The target is a bacterial GDP-mannose pyrophosphatase: MLEPWPRLDSKVRASYEVFRVREDRCRSPRTGQVHSFYVIESNPWVNVIPLTPEGRIVCVEQYRHGIEAVTLEIPGGVVDEADETPRQAARREMQEETGYDSAGLVDLGVVAPNPAILNNRCYTFLAPDARPVGGQHLDGTEEIAVTLVDPAEVPALIRSGRISHALVVAAFYLFDLWQRAR

The starting binder is a nanobody, numbered sequentially along its chain: QVQLVESGGGLVQAGGSLRLSCAASGFTSSIVRYAWFRRAPGKEREFVAAIIVIGGATFYTDSVKGRFTISRDHAKNTVSLQMNSLRPEDTAVYYCAARARLGGGGPPGSKTYWGQGTRVTVSA

A model of the two together, with the target as the first chain:
């Protein structure tokens, strides 16, 4: 049976704007030997599938520095305001990135983005009846473009790698599960 | 060095008006949202108003709708809160908040920065 490893010691090795790296000294329950493990500490993450009354998904395109490519994604971000819930953060991120709003976000589920090295969770929501808000032209920003996608196209976009962000793929799977259970 | 500096607080009689301003400086990346929060004596910080840079949409907590107006001046990189018909229960320290993109949208792409606060006291 697999047992947890006791954490004997922990110290921050690096601290950056949006995450920290810590080194944990952990004892193997099997051998008694002490090993180092490195953990990235990050706040909770969110993403959200905005679904328009016409049945379109509000997606975003942006350049991702980690893979040096433009990706097709759904809105999302970090839970980092005082007393903010993941639901509130998801609504806020949708507003900020797309200019769309919805009052009735639905919980789709929670995943661990990378449990080997990240200590956080990603909370996924559906935003039904998402509509543009404000009186100005909604072109997106210079850094983020807004694109409407037919849900029927999503499986092909995932298969082809046009949608390649793991958390976006997971969000669409959670959405499919939610739809099947209705 | 990122800074948010609030101004315009003070003492005012009930029914009066104040205009708060927040000057943002030192940001090397795009600001995507400005907001005002407040903390009344003995209470937790609460959301008051926000303005989204994309599209210009504004949002208000129910207790201030119709009385407060958030606006921004893109050229001066400032955000303002016009507070009319003030009530004693609006007495609080008001904080400016800005969310700035750190290399793109989505996780972990944006962070909220806070000002030091400006005190507003509304006397009966």
């Amino acid at each position: 049976m697999l047992e947890p490893w006791p954490r004997l010691d922990s110290k921050v090795r690096a601290s950056y704007e949006v995450f920290r790296v810590r080194e944990d000294r952990c004892r193997s329950p099997r051998t008694g030997q002490v090993h180092s493990f490195y953990v990235i500490e990050s706040n909770p993450w969110v993403n959200v599938i905005p679904l328009t009354p016409e049945g379109r998904i509000v997606c975003v395109e942006q350049y991702r520095h980690g893979i040096e490519a433009v990706t097709l994604e759904i809105p999302g971000g970090v839970v980092d305001e005082a007393d903010e819930t993941p639901r509130q953060a998801a609504r806020r991120e949708m507003q900020e990135e797309t200019g769309y709003d919805s009052a009735g976000l639905v919980d789709l589920g929670v995943v661990a983005p990378n449990p080997a090295i990240l200590n956080n969770r990603c909370y996924t929501f559906l935003a039904p009846d998402a509509r543009p808000v404000g009186g100005q032209h909604l072109d997106g920003t210079e850094e983020i473009a807004v694109t409407l996608v037919d849900p029927a196209e999503v499986p092909a976009l995932i298969r082809s790698g046009r949608i390649s962000h793991a958390l976006v793929v997971a969000a669409f799977y959670l959405f499919d599960l939610w739809q099947r259970a209705r | 060095q990122v800074q948010l500096v609030e101004s315009g607080g003070g003492l005012v009689q009930a029914g009066g008006s104040l205009r708060l301003s927040c000057a943002a400086s030192g940001f090397t990346s795009s600001i995507v949202r400005y907001a005002w929060f407040r903390r009344a004596p003995g209470k937790e910080r609460e959301f008051v108003a926000a303005i989204i840079v994309i599209g210009g949409a504004t949002f208000y907590t129910d207790s201030v709708k119709g009385r407060f107006t958030i606006s921004r001046d893109h050229a001066k990189n400032t955000v303002s809160l016009q507070m009319n018909s003030l009530r004693p229960e609006d007495t609080a320290v008001y904080y400016c908040a800005a969310r700035a993109r750190l290399g793109g949208g989505g996780p972990p792409g944006s962070k909220t920065y806070w000002g030091q606060g400006t005190r507003v006291t509304v006397s009966a």

Every structure and effect on binding described here is a prediction model's estimate, presumably reasonable but never measured.

The first design makes G106N in the binder's CDR3, where glycine hydrogen-bonds through its backbone to target G76 and E97. It is predicted to bind far worse than the start, which remains the incumbent. No reliable pose emerges, perhaps because so close a backbone approach leaves no room for a side chain.

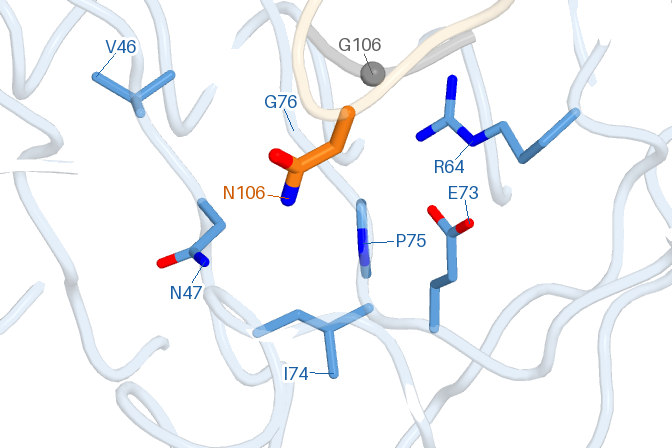
G106N near target R64, P75 and G76, with the old side chain gray, the new one orange and target residues blue. Throughout, dashed lines are the polar contacts of just the one model drawn; the text goes by what most predictions agree on, which may be fewer bonds.

R99M+L102D changes a CDR3 arginine that forms salt bridges with target D80, E93 and E96, and a leucine resting against target E17. The pair comes out far behind in the prediction. The binder cannot be placed with confidence, plausibly because both mutations make it less complementary to an acidic surface.

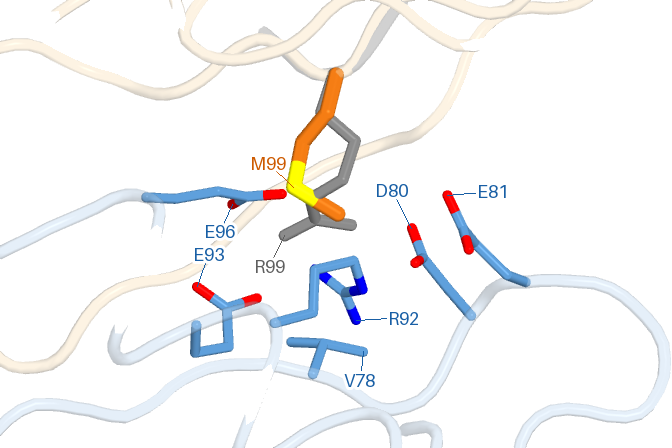
R99M among target D80, R92, E93 and E96.

Further along CDR3, K111N+T112N replaces a lysine paired with target E17 and a threonine that touches target E81 and bonds through its backbone to D80. This is expected to reduce affinity sharply. With no dependable pose to inspect, the missing positive charge is only a suspect.

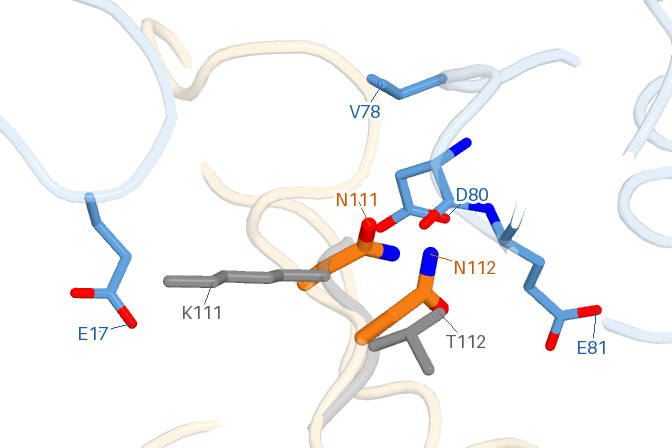
K111N+T112N beside target E17, D80 and E81.

G55S+P108N alters a CDR2 glycine that grazes the target loop around G135 and a CDR3 proline lying against target V18. The design is predicted to bind better and becomes the incumbent. Binder S55 contacts target G99 and pairs its backbone with those of G135 and Q136, while binder N108 touches target V18 and V78. The backbone pairing may anchor CDR2, though either mutation could be responsible.

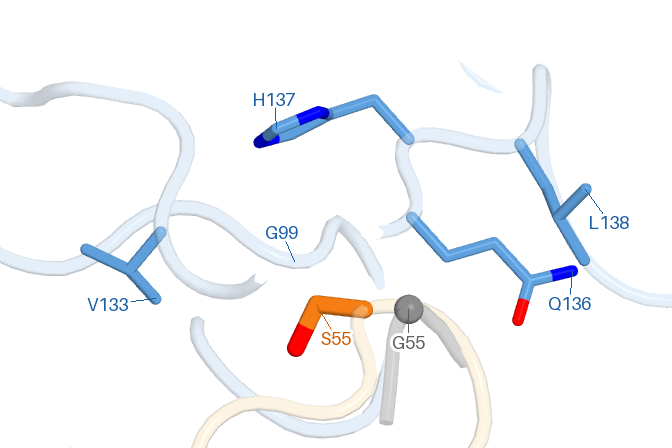
G55S with target G99, V133 and Q136.

S55I+N108D revisits both positions, replacing the serine bonded to that target loop and the asparagine beside the target's valines. It comes out behind the incumbent in the prediction. The binder shifts: its I55 meets target Q95, G99 and V133 without the backbone bonds, and its D108 only brushes target R64. Added nonpolar contact apparently cannot repay these losses.

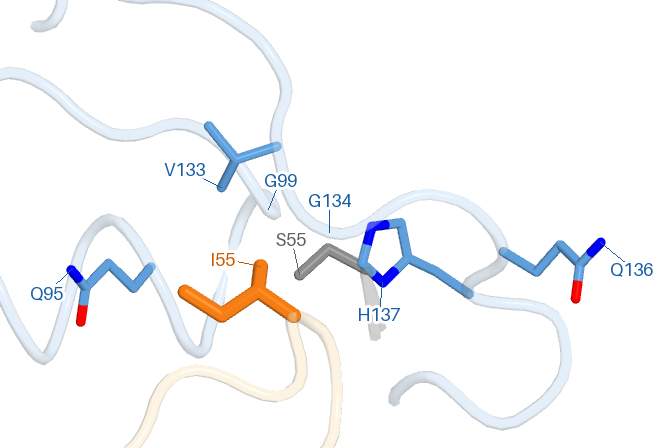
S55I near target Q95, G99 and V133.

R33Y+I54R exchanges a CDR1 arginine, salt-bridged to target E81 and E96, and a CDR2 isoleucine touching target T98, L138 and G140. Predicted binding is worse. Binder Y33 hydrogen-bonds to target D80 and binder R54 to the backbone of target E97, but the nanobody moves and its S55 loses the backbone pairing. That displacement may cost more than the new bonds return.

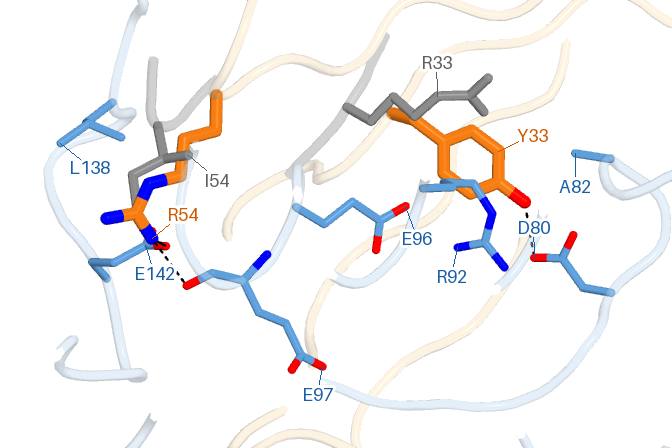
R33Y+I54R with target D80, R92, E97 and L138.

In CDR3, R101Y+N108D replaces an arginine that bonds to target Q62 and E97 and leans on E143 and I144, along with the asparagine touching target V18 and V78. A large loss of affinity is expected. No credible pose results, and removing a cation while adding an anion probably suits this acidic site poorly.

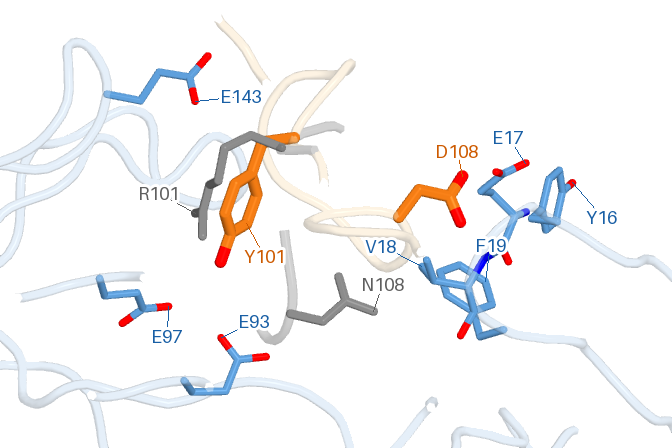
R101Y+N108D near target V18, E97 and E143.

I52N+P107V changes a CDR2 isoleucine seated against target Q95 and E96 and a CDR3 proline lying on target W45. This design falls far behind in the prediction. Its placement is uncertain; the loss of nonpolar packing or of proline's rigidity could each be to blame.

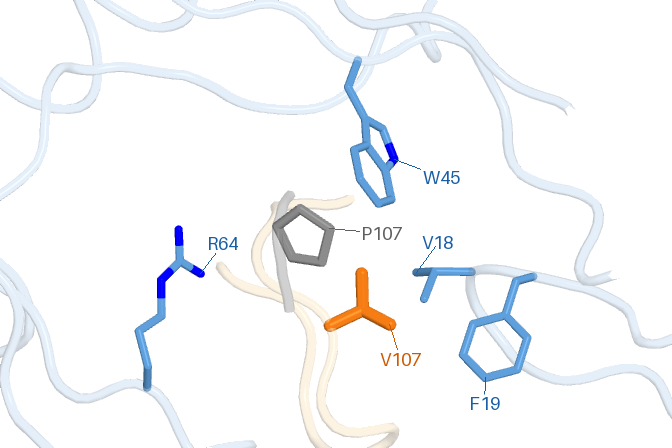
P107V beside target V18, W45 and R64.

F59Y+G109F modifies a CDR2 phenylalanine resting on target Q95 and D101, and a CDR3 glycine with no steady partner. The mutations are expected to enhance affinity, and both are carried forward. Binder Y59 hydrogen-bonds to target Q95 and D101, while binder F109 covers target V18 and V78. A hydroxyl for polar neighbors and a ring for nonpolar ones are both plausible gains.

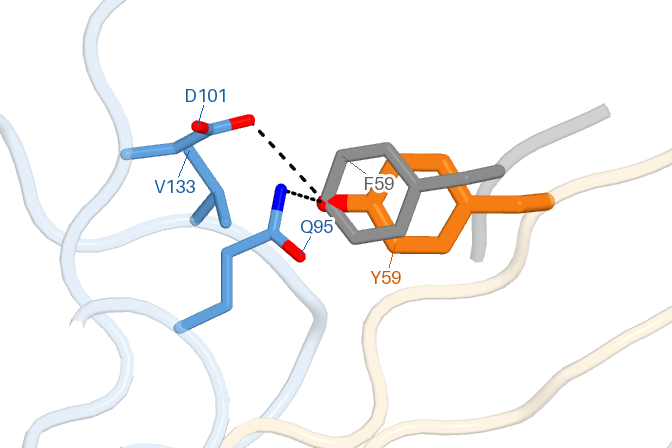
F59Y with target Q95, D101 and V133.

S29K puts a lysine in CDR1 where serine only skims target E143. Predicted binding is essentially unchanged, so the incumbent stays. The lysine makes equally faint contact, suggesting that an opposite charge nearby adds little unless it forms a stable pair.

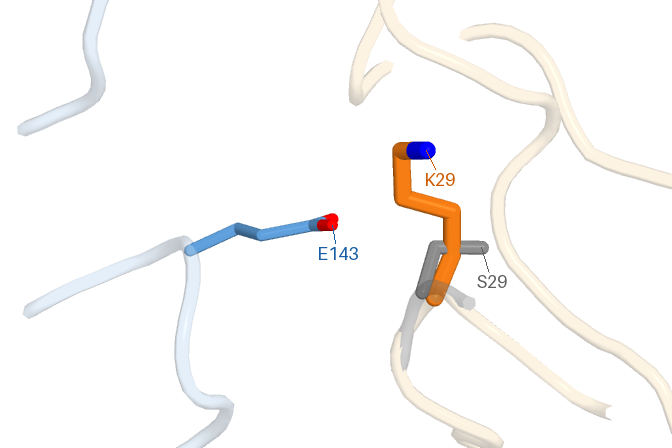
S29K near target E143.

R33H+S110D replaces the CDR1 arginine, now paired with target E81 and touching E96, and a CDR3 serine at the fringe of target D80. The design is predicted to bind worse. Binder H33 hydrogen-bonds to target E96, but binder D110 sits close to target E93 and E96, making repulsion a likely contributor.

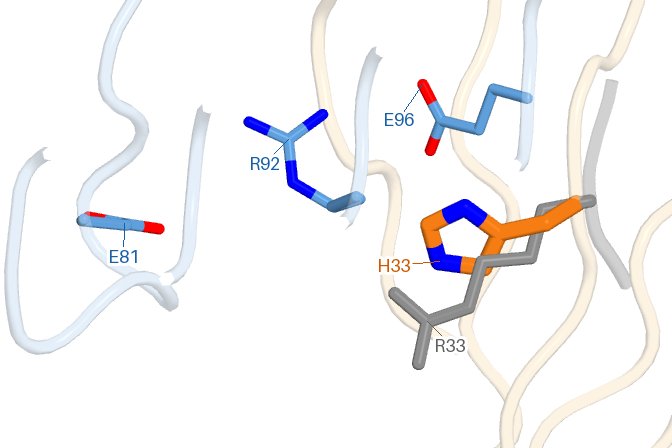
R33H among target E81, R92 and E96.

In CDR2, S55L+G56I changes the serine paired with the backbone of target G135 and Q136 and the glycine that grazes the same loop. It comes out far behind in the prediction. In a shifted pose, binder L55 touches target G99 but loses the pairing, and binder I56 finds no lasting partner. This turn may be too tight for bulky side chains.

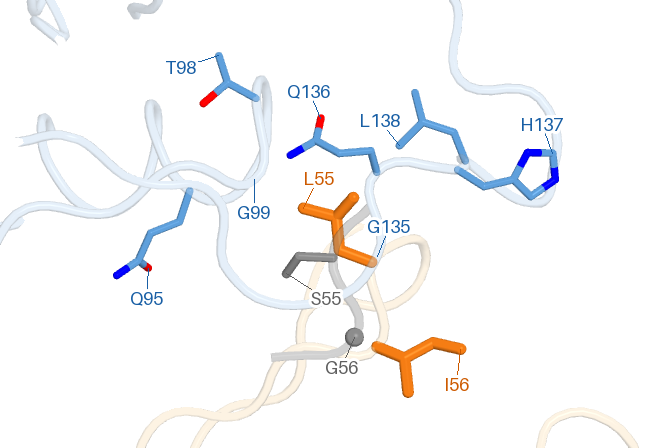
S55L+G56I beside target G99, G135 and Q136.

Y59F+N108M removes the CDR2 hydroxyl bonded to target Q95 and D101 and replaces the CDR3 asparagine, which in the incumbent hydrogen-bonds to target Q62, R64 and E97. The pair is expected to reduce affinity. Binder F59 still rests on target Q95, while binder M108 hardly engages anything. Lost hydrogen bonds at either position could explain the result.

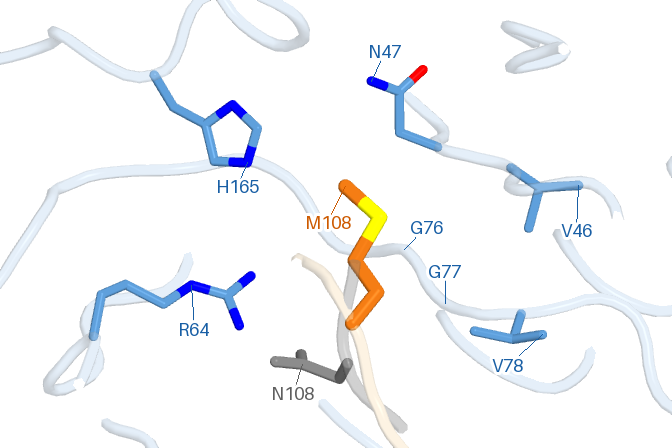
N108M near target R64, G76, G77 and V78.

I52N+Y59E alters two CDR2 residues, the isoleucine against target Q95 and E96 and the tyrosine bonded to target Q95 and D101. Much worse binding is predicted, and no trustworthy pose appears. Both mutations give up packing surface, and the glutamate may also repel target D101.

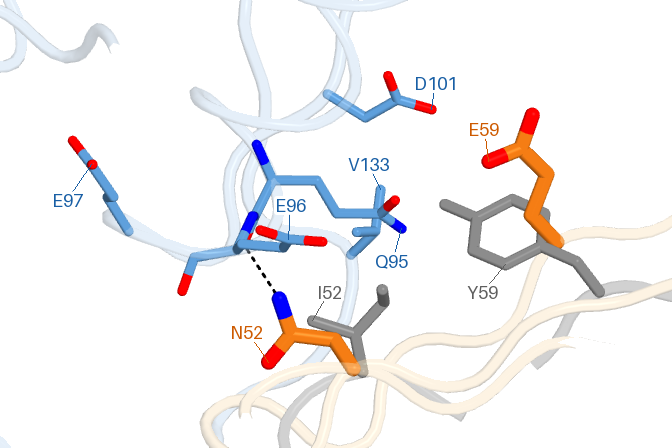
I52N+Y59E with target Q95, E96 and D101.

R99L changes only the CDR3 arginine, whose salt bridges now reach target D80, E81, E93 and E96. The design lands far behind the incumbent in the prediction and has no settled pose. Together with the earlier design containing methionine here, this suggests that a nonpolar chain cannot stand in for the charge.

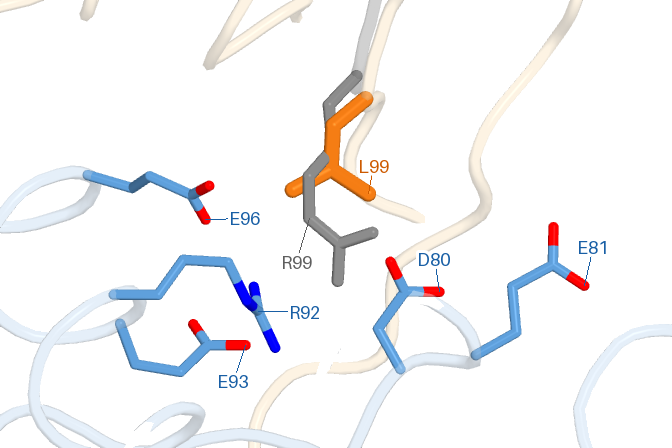
R99L among target D80, E81, E93 and E96.

I54R returns alone, replacing the CDR2 isoleucine that touches target T98, L138 and G140 and pairs with the backbone of L138. It is predicted to bind better and becomes the incumbent. Binder R54 hydrogen-bonds to the backbone of target E97 and I144 while keeping contact with T98, so arginine seems to supply both reach and hydrogen-bond donors. Its earlier setback may therefore reflect R33Y, although the surrounding sequence also differed.

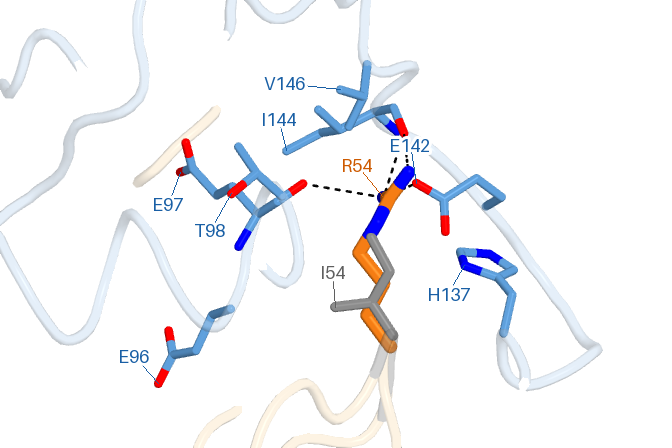
I54R beside target E97, T98 and I144.

N108R lengthens the CDR3 residue that hydrogen-bonds to target Q62, R64, E97 and the backbone of G76. Affinity is expected to fall. The arginine loses those bonds and makes only glancing contacts, probably because it is too long for the niche, and perhaps because target R64 shares its charge.

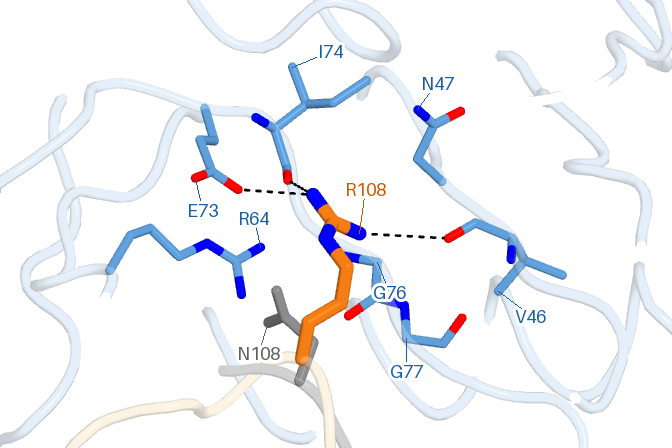
N108R near target R64, G76 and G77.

R33S+N108S shortens the CDR1 arginine, now lying against target R92 and E96 without a salt bridge, and that same hydrogen-bonding asparagine. The design comes out ahead in the prediction, and both mutations are kept. Binder S33 hydrogen-bonds to target E96, and binder S108 to target E97. Removing a cation beside target R92 may help, but position 108 gives up bonds, and the contacts do not fully explain the gain.

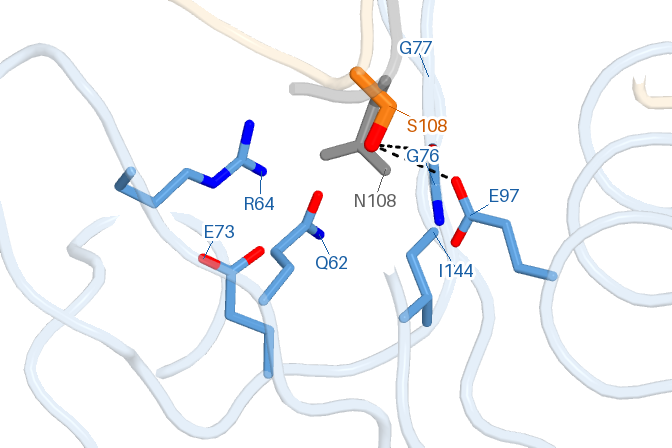
N108S with target Q62, R64 and E97.

This design, R33S+I54R+G55S+F59Y+P108S+G109F, is the best overall and is predicted to bind far better than the start, with a confidently modelled interface: QVQLVESGGGLVQAGGSLRLSCAASGFTSSIVSYAWFRRAPGKEREFVAAIIVRSGATYYTDSVKGRFTISRDHAKNTVSLQMNSLRPEDTAVYYCAARARLGGGGPSFSKTYWGQGTRVTVSA

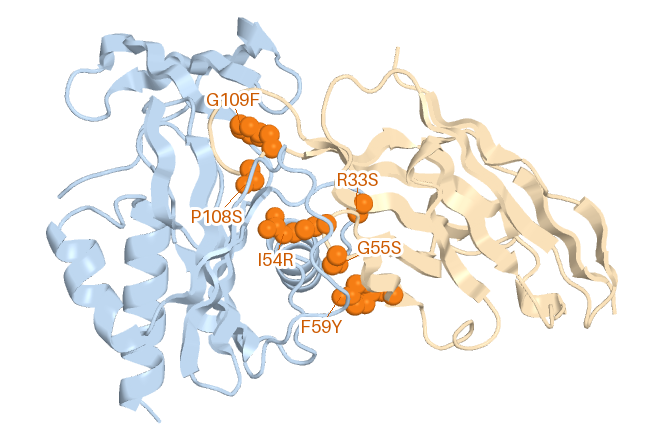
The whole final complex, with the target pale blue, the binder pale orange and side chains that differ from the start as orange spheres.

The predictions favor a binder that meets this acidic target with well-placed positive charge. The clearest case is binder R99, facing target D80, E93 and E96. Binder R101 and K111, paired with target E143 and E17, also look worth keeping, though each was changed only alongside another residue. Elsewhere in CDR3, the favored pattern is glycine at 106, proline at 107 against target W45, a small neutral hydrogen-bonding residue at 108, and an aromatic ring at 109 over target V18 and V78.

In CDR2, the predictions favor arginine at 54, reaching the target backbone. Paired mutations give less direct support to a nonpolar residue at 52, serine at 55 beside the target's G135 loop, tyrosine at 59 against target Q95 and D101, and serine at CDR1 position 33. The changes predicted to be worth avoiding are neutralizing binder R99, adding acidic side chains near the target's carboxylates, and putting bulk at binder positions 55, 56, 106 or 108.